Scientist: What surface does the binder cover on AGAP012325-PA, this mosquito protein?

Colleague: A broad, mostly helical one, where nonpolar patches alternate with charged side chains. The structures and binding effects we discuss are all computed, and none has been tested experimentally.

Scientist: The target sequence is: MKLLFATVLLAVCAAAQPLTDDQMKKAEGFALGCLEQHKGLNKEHLVLLRDGDFSKVDADTKCFLRCFLQQANFMDAAGKLQNDYVIERLSLNREKSKVEALVKKCSAGVEVEDSCETAFRAVECYHREKASLL

The starting design, a three-helix minibinder, is: SDPRELIREIFREMRQIQRRIRALKEELEELLEELEEVEESDMGDEEKEEIIEEIEEEILEVAEEILALVMQIFSSGADILVSPFMN

In silico complex, binder last:
């Protein structure tokens, strides 16, 4: 019964859309630029973030995440999540209905007065829920 | 003292994974085309079935490798730094 398993794997592979080198370079530029603006950012907290550990993210790291989202225009200068733009960007090579569901789930009730906290909540949710895009 | 270098290392590793996925997807597309050509060929049914089985096994291996790489990306919290551009 390898056919059914292969069909599921092929669907996952078709949904996987790797970024181009130019897109990766742009994202790296945003990250390095935001690091320059948040020089107090703790390297050990970046390591934890890399390893998927969101339990010890401090305020500097949350504001680094806000900076990154603002650079990408996923959050505006006032700290409001740009959900329509996020859906547009994430849907370029993905099923739009799955992207809409993810964005709706991860923007619900996350906007607070501290936009660094808003950014952290949105990012943590995306990390937790992004498998739904497969 | 070196969070800049950590950021560069993270992106270097992510680029390597993304390039490998891209190469594997190209290989998968080639295998799928080969499978279609064999299925549409006029070779005998027993020969055709044997070749199809071999191609399908290779397709499964490539697809499993792609999935493993995707799961490696998804397990990393650093993929949020590419999430505005994520597939």
């Amino acid at each position: 019964m390898k056919l059914l398993f292969a069909t599921v794997l092929l669907a996952v592979c078709a949904a996987a859309q790797p970024l181009t080198d130019d897109q990766m370079k742009k994202a790296e530029g945003f990250a390095l630029g935001c690091l320059e603006q948040h020089k107090g950012l703790n390297k050990e907290h970046l390591v934890l973030l890399r390893d998927g550990d969101f339990s010890k993210v401090d305020a500097d790291t949350k504001c680094f995440l806000r900076c990154f989202l603002q650079q990408a225009n996923f959050m505006d200068a006032a700290g409001k999540l740009q959900n329509d733009y996020v859906i547009e960007r994430l849907s370029l090579n993905r099923e739009k209905s799955k992207v809409e569901a993810l964005v709706k789930k991860c923007s619900a009730g996350v906007e607070v007065e501290d936009s660094c906290e808003t950014a952290f909540r949105a990012v943590e949710c995306y990390h937790r829920e992004k498998a739904s895009l497969l | 003292s070196d969070p800049r270098e950590l950021i560069r290392e993270i992106f270097r590793e992510m680029r390597q994974i993304q390039r490998r996925i891209r190469a594997l997807k190209e290989e998968l597309e080639e295998l799928l085309e080969e499978l279609e050509e064999v299925e549409e060929s006029d070779m005998g049914d027993e020969e055709k079935e044997e070749i199809i089985e071999e191609i399908e096994e290779e397709i499964l291996e490539v697809a499993e490798e792609i999935l493993a790489l995707v799961m490696q990306i998804f397990s990393s919290g650093a993929d949020i730094l590419v999430s505005p551009f994520m597939n």

What does a round with binder substitutions F11Q, K25Q and G77T do?

Colleague: It is expected to hurt. F11 lies against target M24, A27, E28 and A31, and glutamine gives up the alanines. Q25 loses hydrogen bonds to the target backbone, while T77 adds some. Lost nonpolar cover may outweigh that gain. The start remains the current lead.

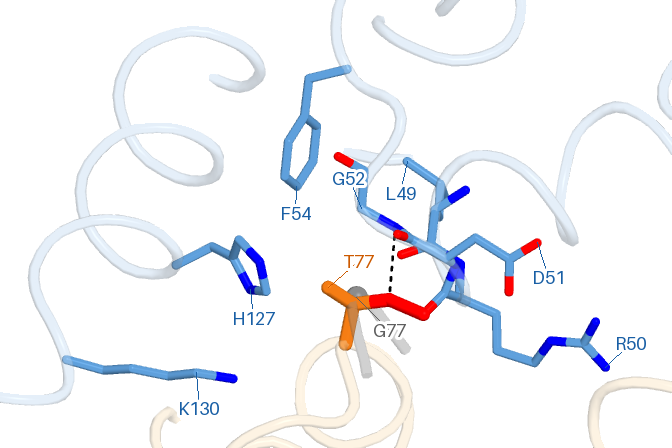
G77T near target L49, R50, D51 and G52, with the old side chain gray, the new one orange and target residues blue. Throughout, dashed lines are the polar contacts of just the one model drawn; a bond that most other predictions lack is treated as absent in the text.

Scientist: What about F11L, R15E and L81I?

Colleague: Computed binding goes down. L11 falls short of target A31, and I81 keeps target F68 but loses F64. E15 trades a salt bridge with target E28 for a like charge near D21. Any of these could contribute.

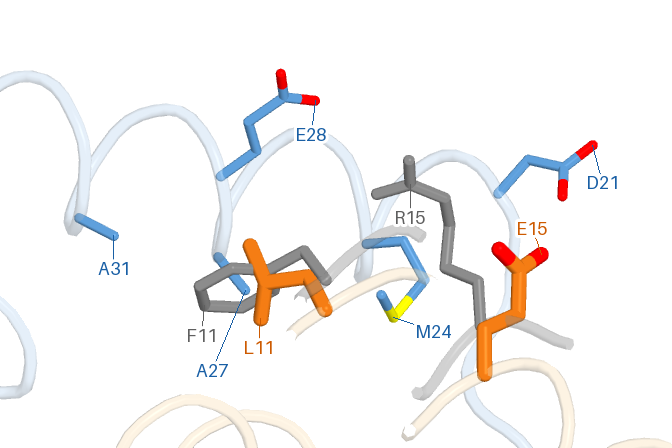
F11L and R15E beside target D21, M24, A27, E28 and A31.

Scientist: And R19H, L60V and E64Y?

Colleague: The score is essentially unchanged. H19 replaces a salt bridge to target D21 with a hydrogen bond. In helix 2, V60 lets go of target F5 as Y64 picks it up, perhaps compensating.

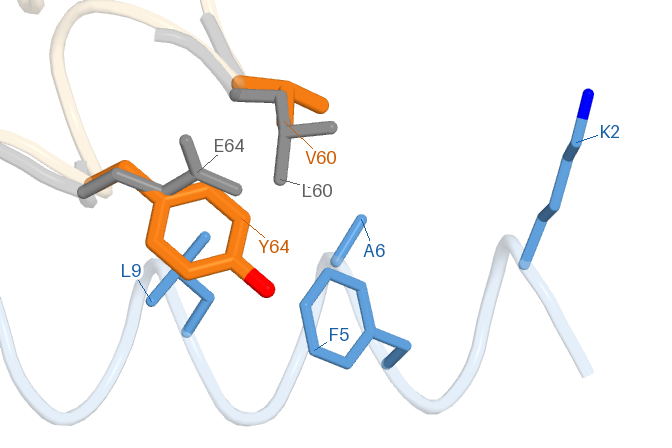
L60V and E64Y near target F5 and L9.

Scientist: How do F74M and F85Y fare?

Colleague: Computed binding holds level. M74 keeps target K130 and L134 and adds A131. Y85 moves from the patch around target F30 to target F74 and L90, apparently an even exchange.

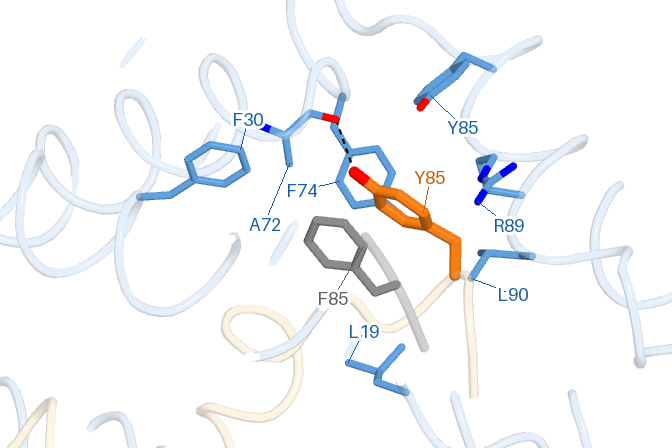
F85Y with target F30, F74 and L90.

Scientist: Suppose R15E comes with Q18L?

Colleague: Little change in affinity is expected, although E15 again loses target E28 and L18 loses a hydrogen bond to the backbone of target L19. Those links seem dispensable, so R15E probably doesn't explain the earlier drop by itself.

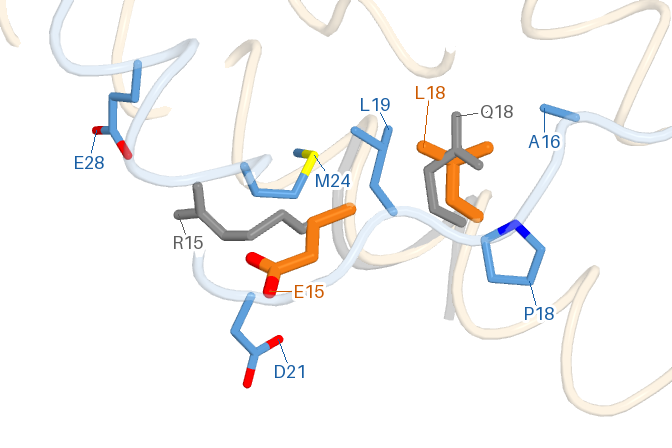
Q18L and R15E near target P18, L19, D21 and E28.

Scientist: What happens with S83E and M86R?

Colleague: They are expected to enhance affinity, and this becomes the current lead. In helix 3, S83 only grazes the target, whereas the longer, acidic E83 meets its L90, forms a salt bridge with R94 and hydrogen-bonds to Y126. In the tail, R86 swaps a backbone bond to target R94 for bonds to Q17 and R89, despite sitting near R94's positive charge. The added polar links plausibly help, though the two substitutions share the credit.

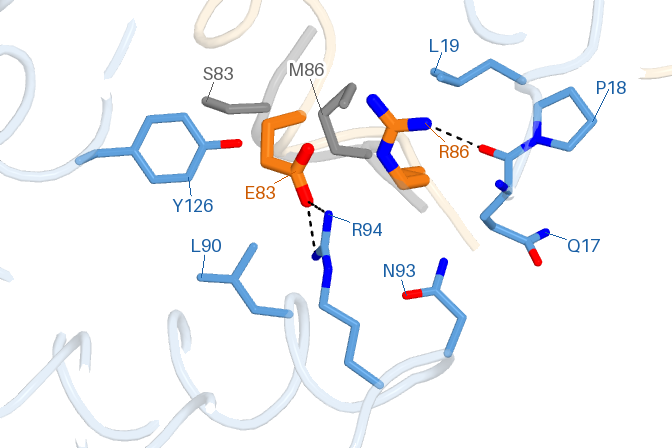
M86R and S83E near target Q17, L90, R94 and Y126, with the old binder laid onto the new pose.

Scientist: From that lead, what do L6V and R19I do?

Colleague: They neither help nor hurt by the score. The shorter V6 loses target K43 but keeps L46 and V47. I19 abandons target D21, which binder R15 takes over, possibly masking the loss.

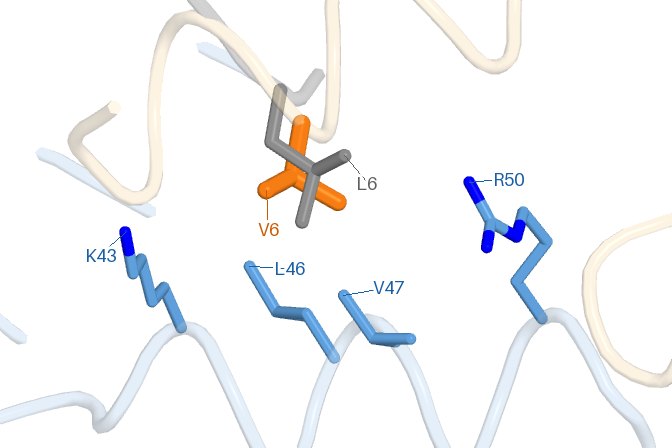
L6V beside target K43, L46 and V47.

Scientist: How about L60E, I66L and F85Y?

Colleague: That design is inferior by the score. E60 sets a charge against the oily ring of target F5. L66 shifts from target V12 to C13, and Y85 keeps its neighbors while adding target F68. Since an earlier round tolerates F85Y, I suspect the helix 2 substitutions.

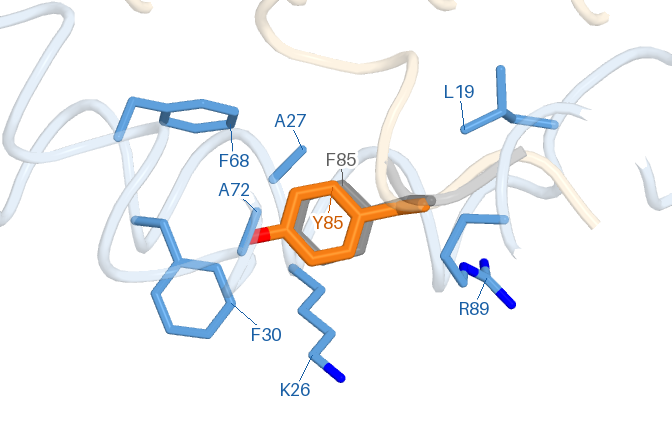
F85Y among target K26, A27, F30 and F68.

Scientist: And P3G with E83Y?

Colleague: Reduced affinity is expected. Glycine lacks the ring that rests on target L35. Y83 reaches target L69, F74 and Y126 but forfeits the salt bridge to R94, which added bulk may not replace.

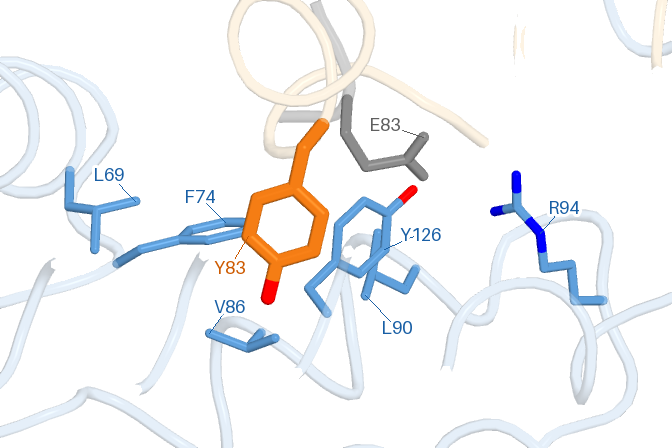
E83Y near target L69, F74, R94 and Y126.

Scientist: What if the tail takes R86L and N87V?

Colleague: Computed binding falls. L86 still touches target L19 but loses the bonds to Q17 and R89. V87 exchanges hydrogen bonds with target Q23 and N93 for contact with R89 and L92. This region seems to suit polar partners.

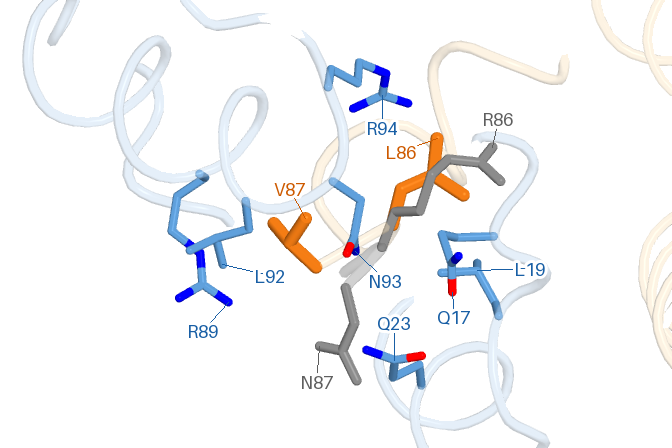
R86L and N87V near target Q17, L19, Q23, R89 and N93.

Scientist: What comes of F11S and L60E?

Colleague: The pair is expected to hurt. Little S11 hydrogen-bonds to target E28 but leaves A27 and A31, and E60 hardly reaches target F5. Both remove nonpolar contact, the likely cost.

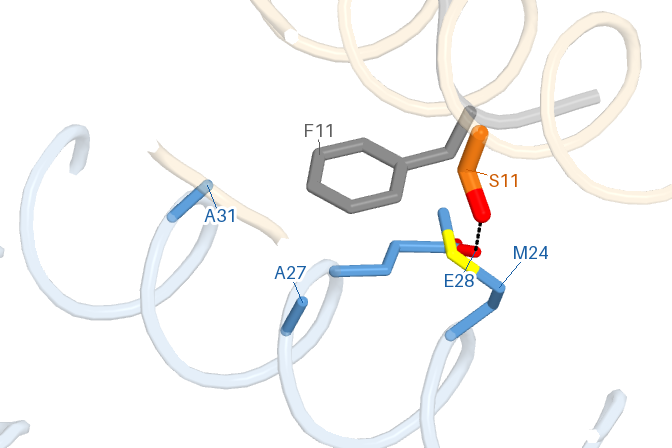
F11S facing target M24, A27, E28 and A31.

Scientist: Do I73M and A78V matter?

Colleague: Computed binding stays about where it is. Position 73 goes from brushing target K130 to no lasting contact. V78 gains target L49, but nearby backbone bonds to target K130 disappear, perhaps offsetting that.

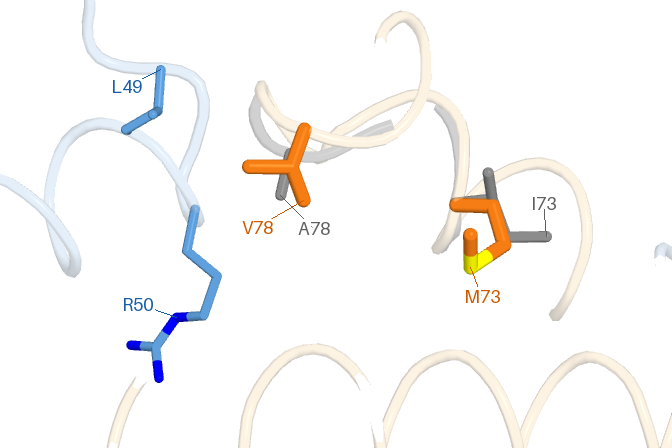
A78V and I73M with target L49 and R50.

Scientist: What about E56R and I80E?

Colleague: They score on a par with the current lead. Position 56 is scarcely involved with either residue. E80 loses target L69, keeps V123 and Y126, and forms a salt bridge with K130, which may pay for putting a charge there.

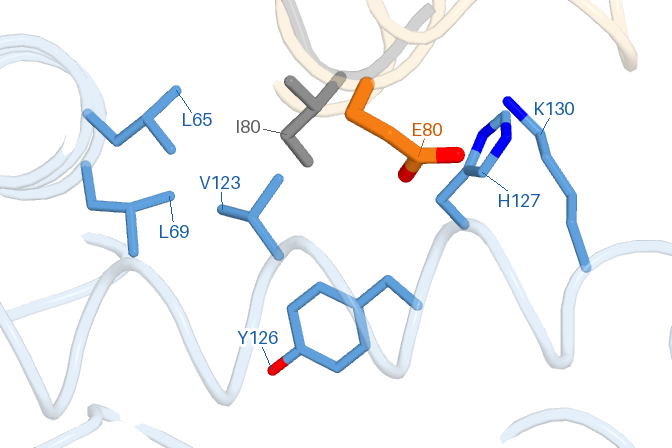
I80E among target L69, V123, Y126 and K130.

Scientist: And M14N, L81I and F85L?

Colleague: Computed binding goes down sharply. N14 now touches target M24, while I81 and L85 keep their predecessors' partners, target F68 and the F30 patch. The contacts don't explain so large a drop.

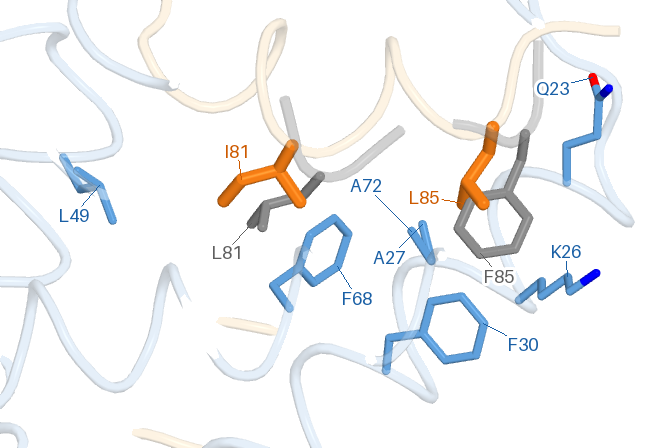
F85L and L81I near target K26, A27, F30 and F68.

Scientist: How do I7L, I80F and V82L come out?

Colleague: They are superior by the score and make the new current lead. L7 keeps target L32 and L46 and adds A31 and L35. F80 trades target L69 for target F74, placing its ring among aromatic neighbors that include Y126. L82 retains target M24 but loses L19. Fuller nonpolar packing is a plausible cause, though no substitution is isolated.

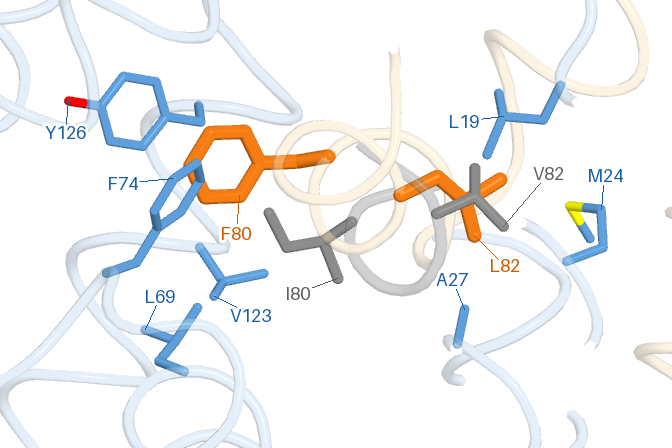
I80F and V82L near target M24, F74, V123 and Y126.

Scientist: Building on that, what of L28V, P84F and R86W?

Colleague: They are expected to reduce affinity greatly. The shorter V28 withdraws from target L10. F84 gains target L69 and Y126 but loses proline's contact with A72 and backbone bond to R89. W86 drops its bonds to target Q17 and R89. Two big rings may disturb the fit at the binder's end.

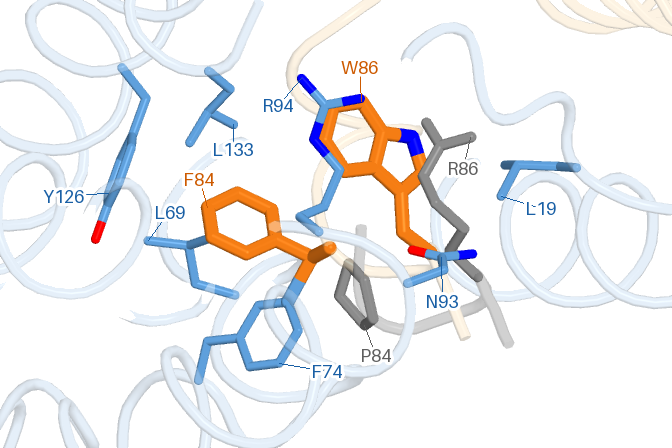
R86W and P84F near target L19, L69, F74, R94 and Y126.

Scientist: And G77T, L82S and R86N?

Colleague: That design is far inferior by the score. Glycine lets the binder's loop pair its backbone with target L49 and R50, while T77 holds only L49. S82 largely loses target M24, and N86 bonds to target N93 instead of Q17 and R89. These losses may add up.

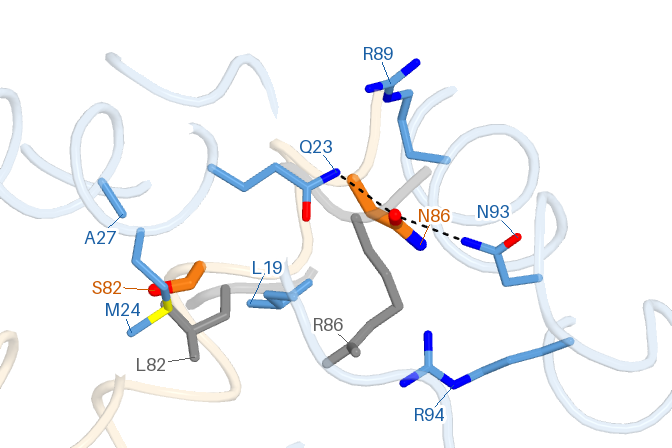
R86N and L82S near target L19, M24, R89 and N93.

Scientist: So which design is best overall?

Colleague: The one carrying I7L, I80F, V82L, S83E and M86R. It is far superior to the start by the score, with a confidently predicted interface.

Its sequence is: SDPRELLREIFREMRQIQRRIRALKEELEELLEELEEVEESDMGDEEKEEIIEEIEEEILEVAEEILALVMQIFSSGADFLLEPFRN

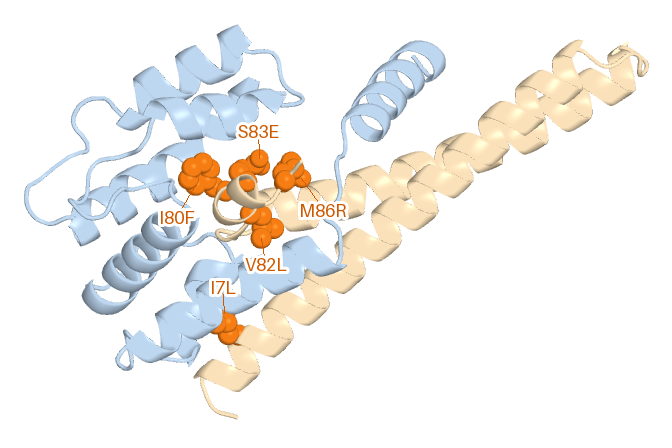
The final complex, with the target pale blue, the binder pale orange and side chains differing from the start as orange spheres.

Scientist: What does this target want from a binder?

Colleague: The predictions favor nonpolar cover from helices 1 and 3: L7 by target L32 and L35, F11 over target A27 and A31, L82 against target M24, and an aromatic residue at 85 by target F30. Position 80 suits phenylalanine but tolerates glutamate. They also favor G77 for backbone pairing, L81 and P84 in place, an acid at 83 facing target R94, and arginine at 86 reaching the target backbone. Binder positions 15, 19, 56 and 73 look forgiving.

With substitutions always grouped, individual blame is uncertain. Still, the predictions argue against shrinking F11, putting an acid at 60, introducing threonine at 77 or isoleucine at 81, and replacing R86.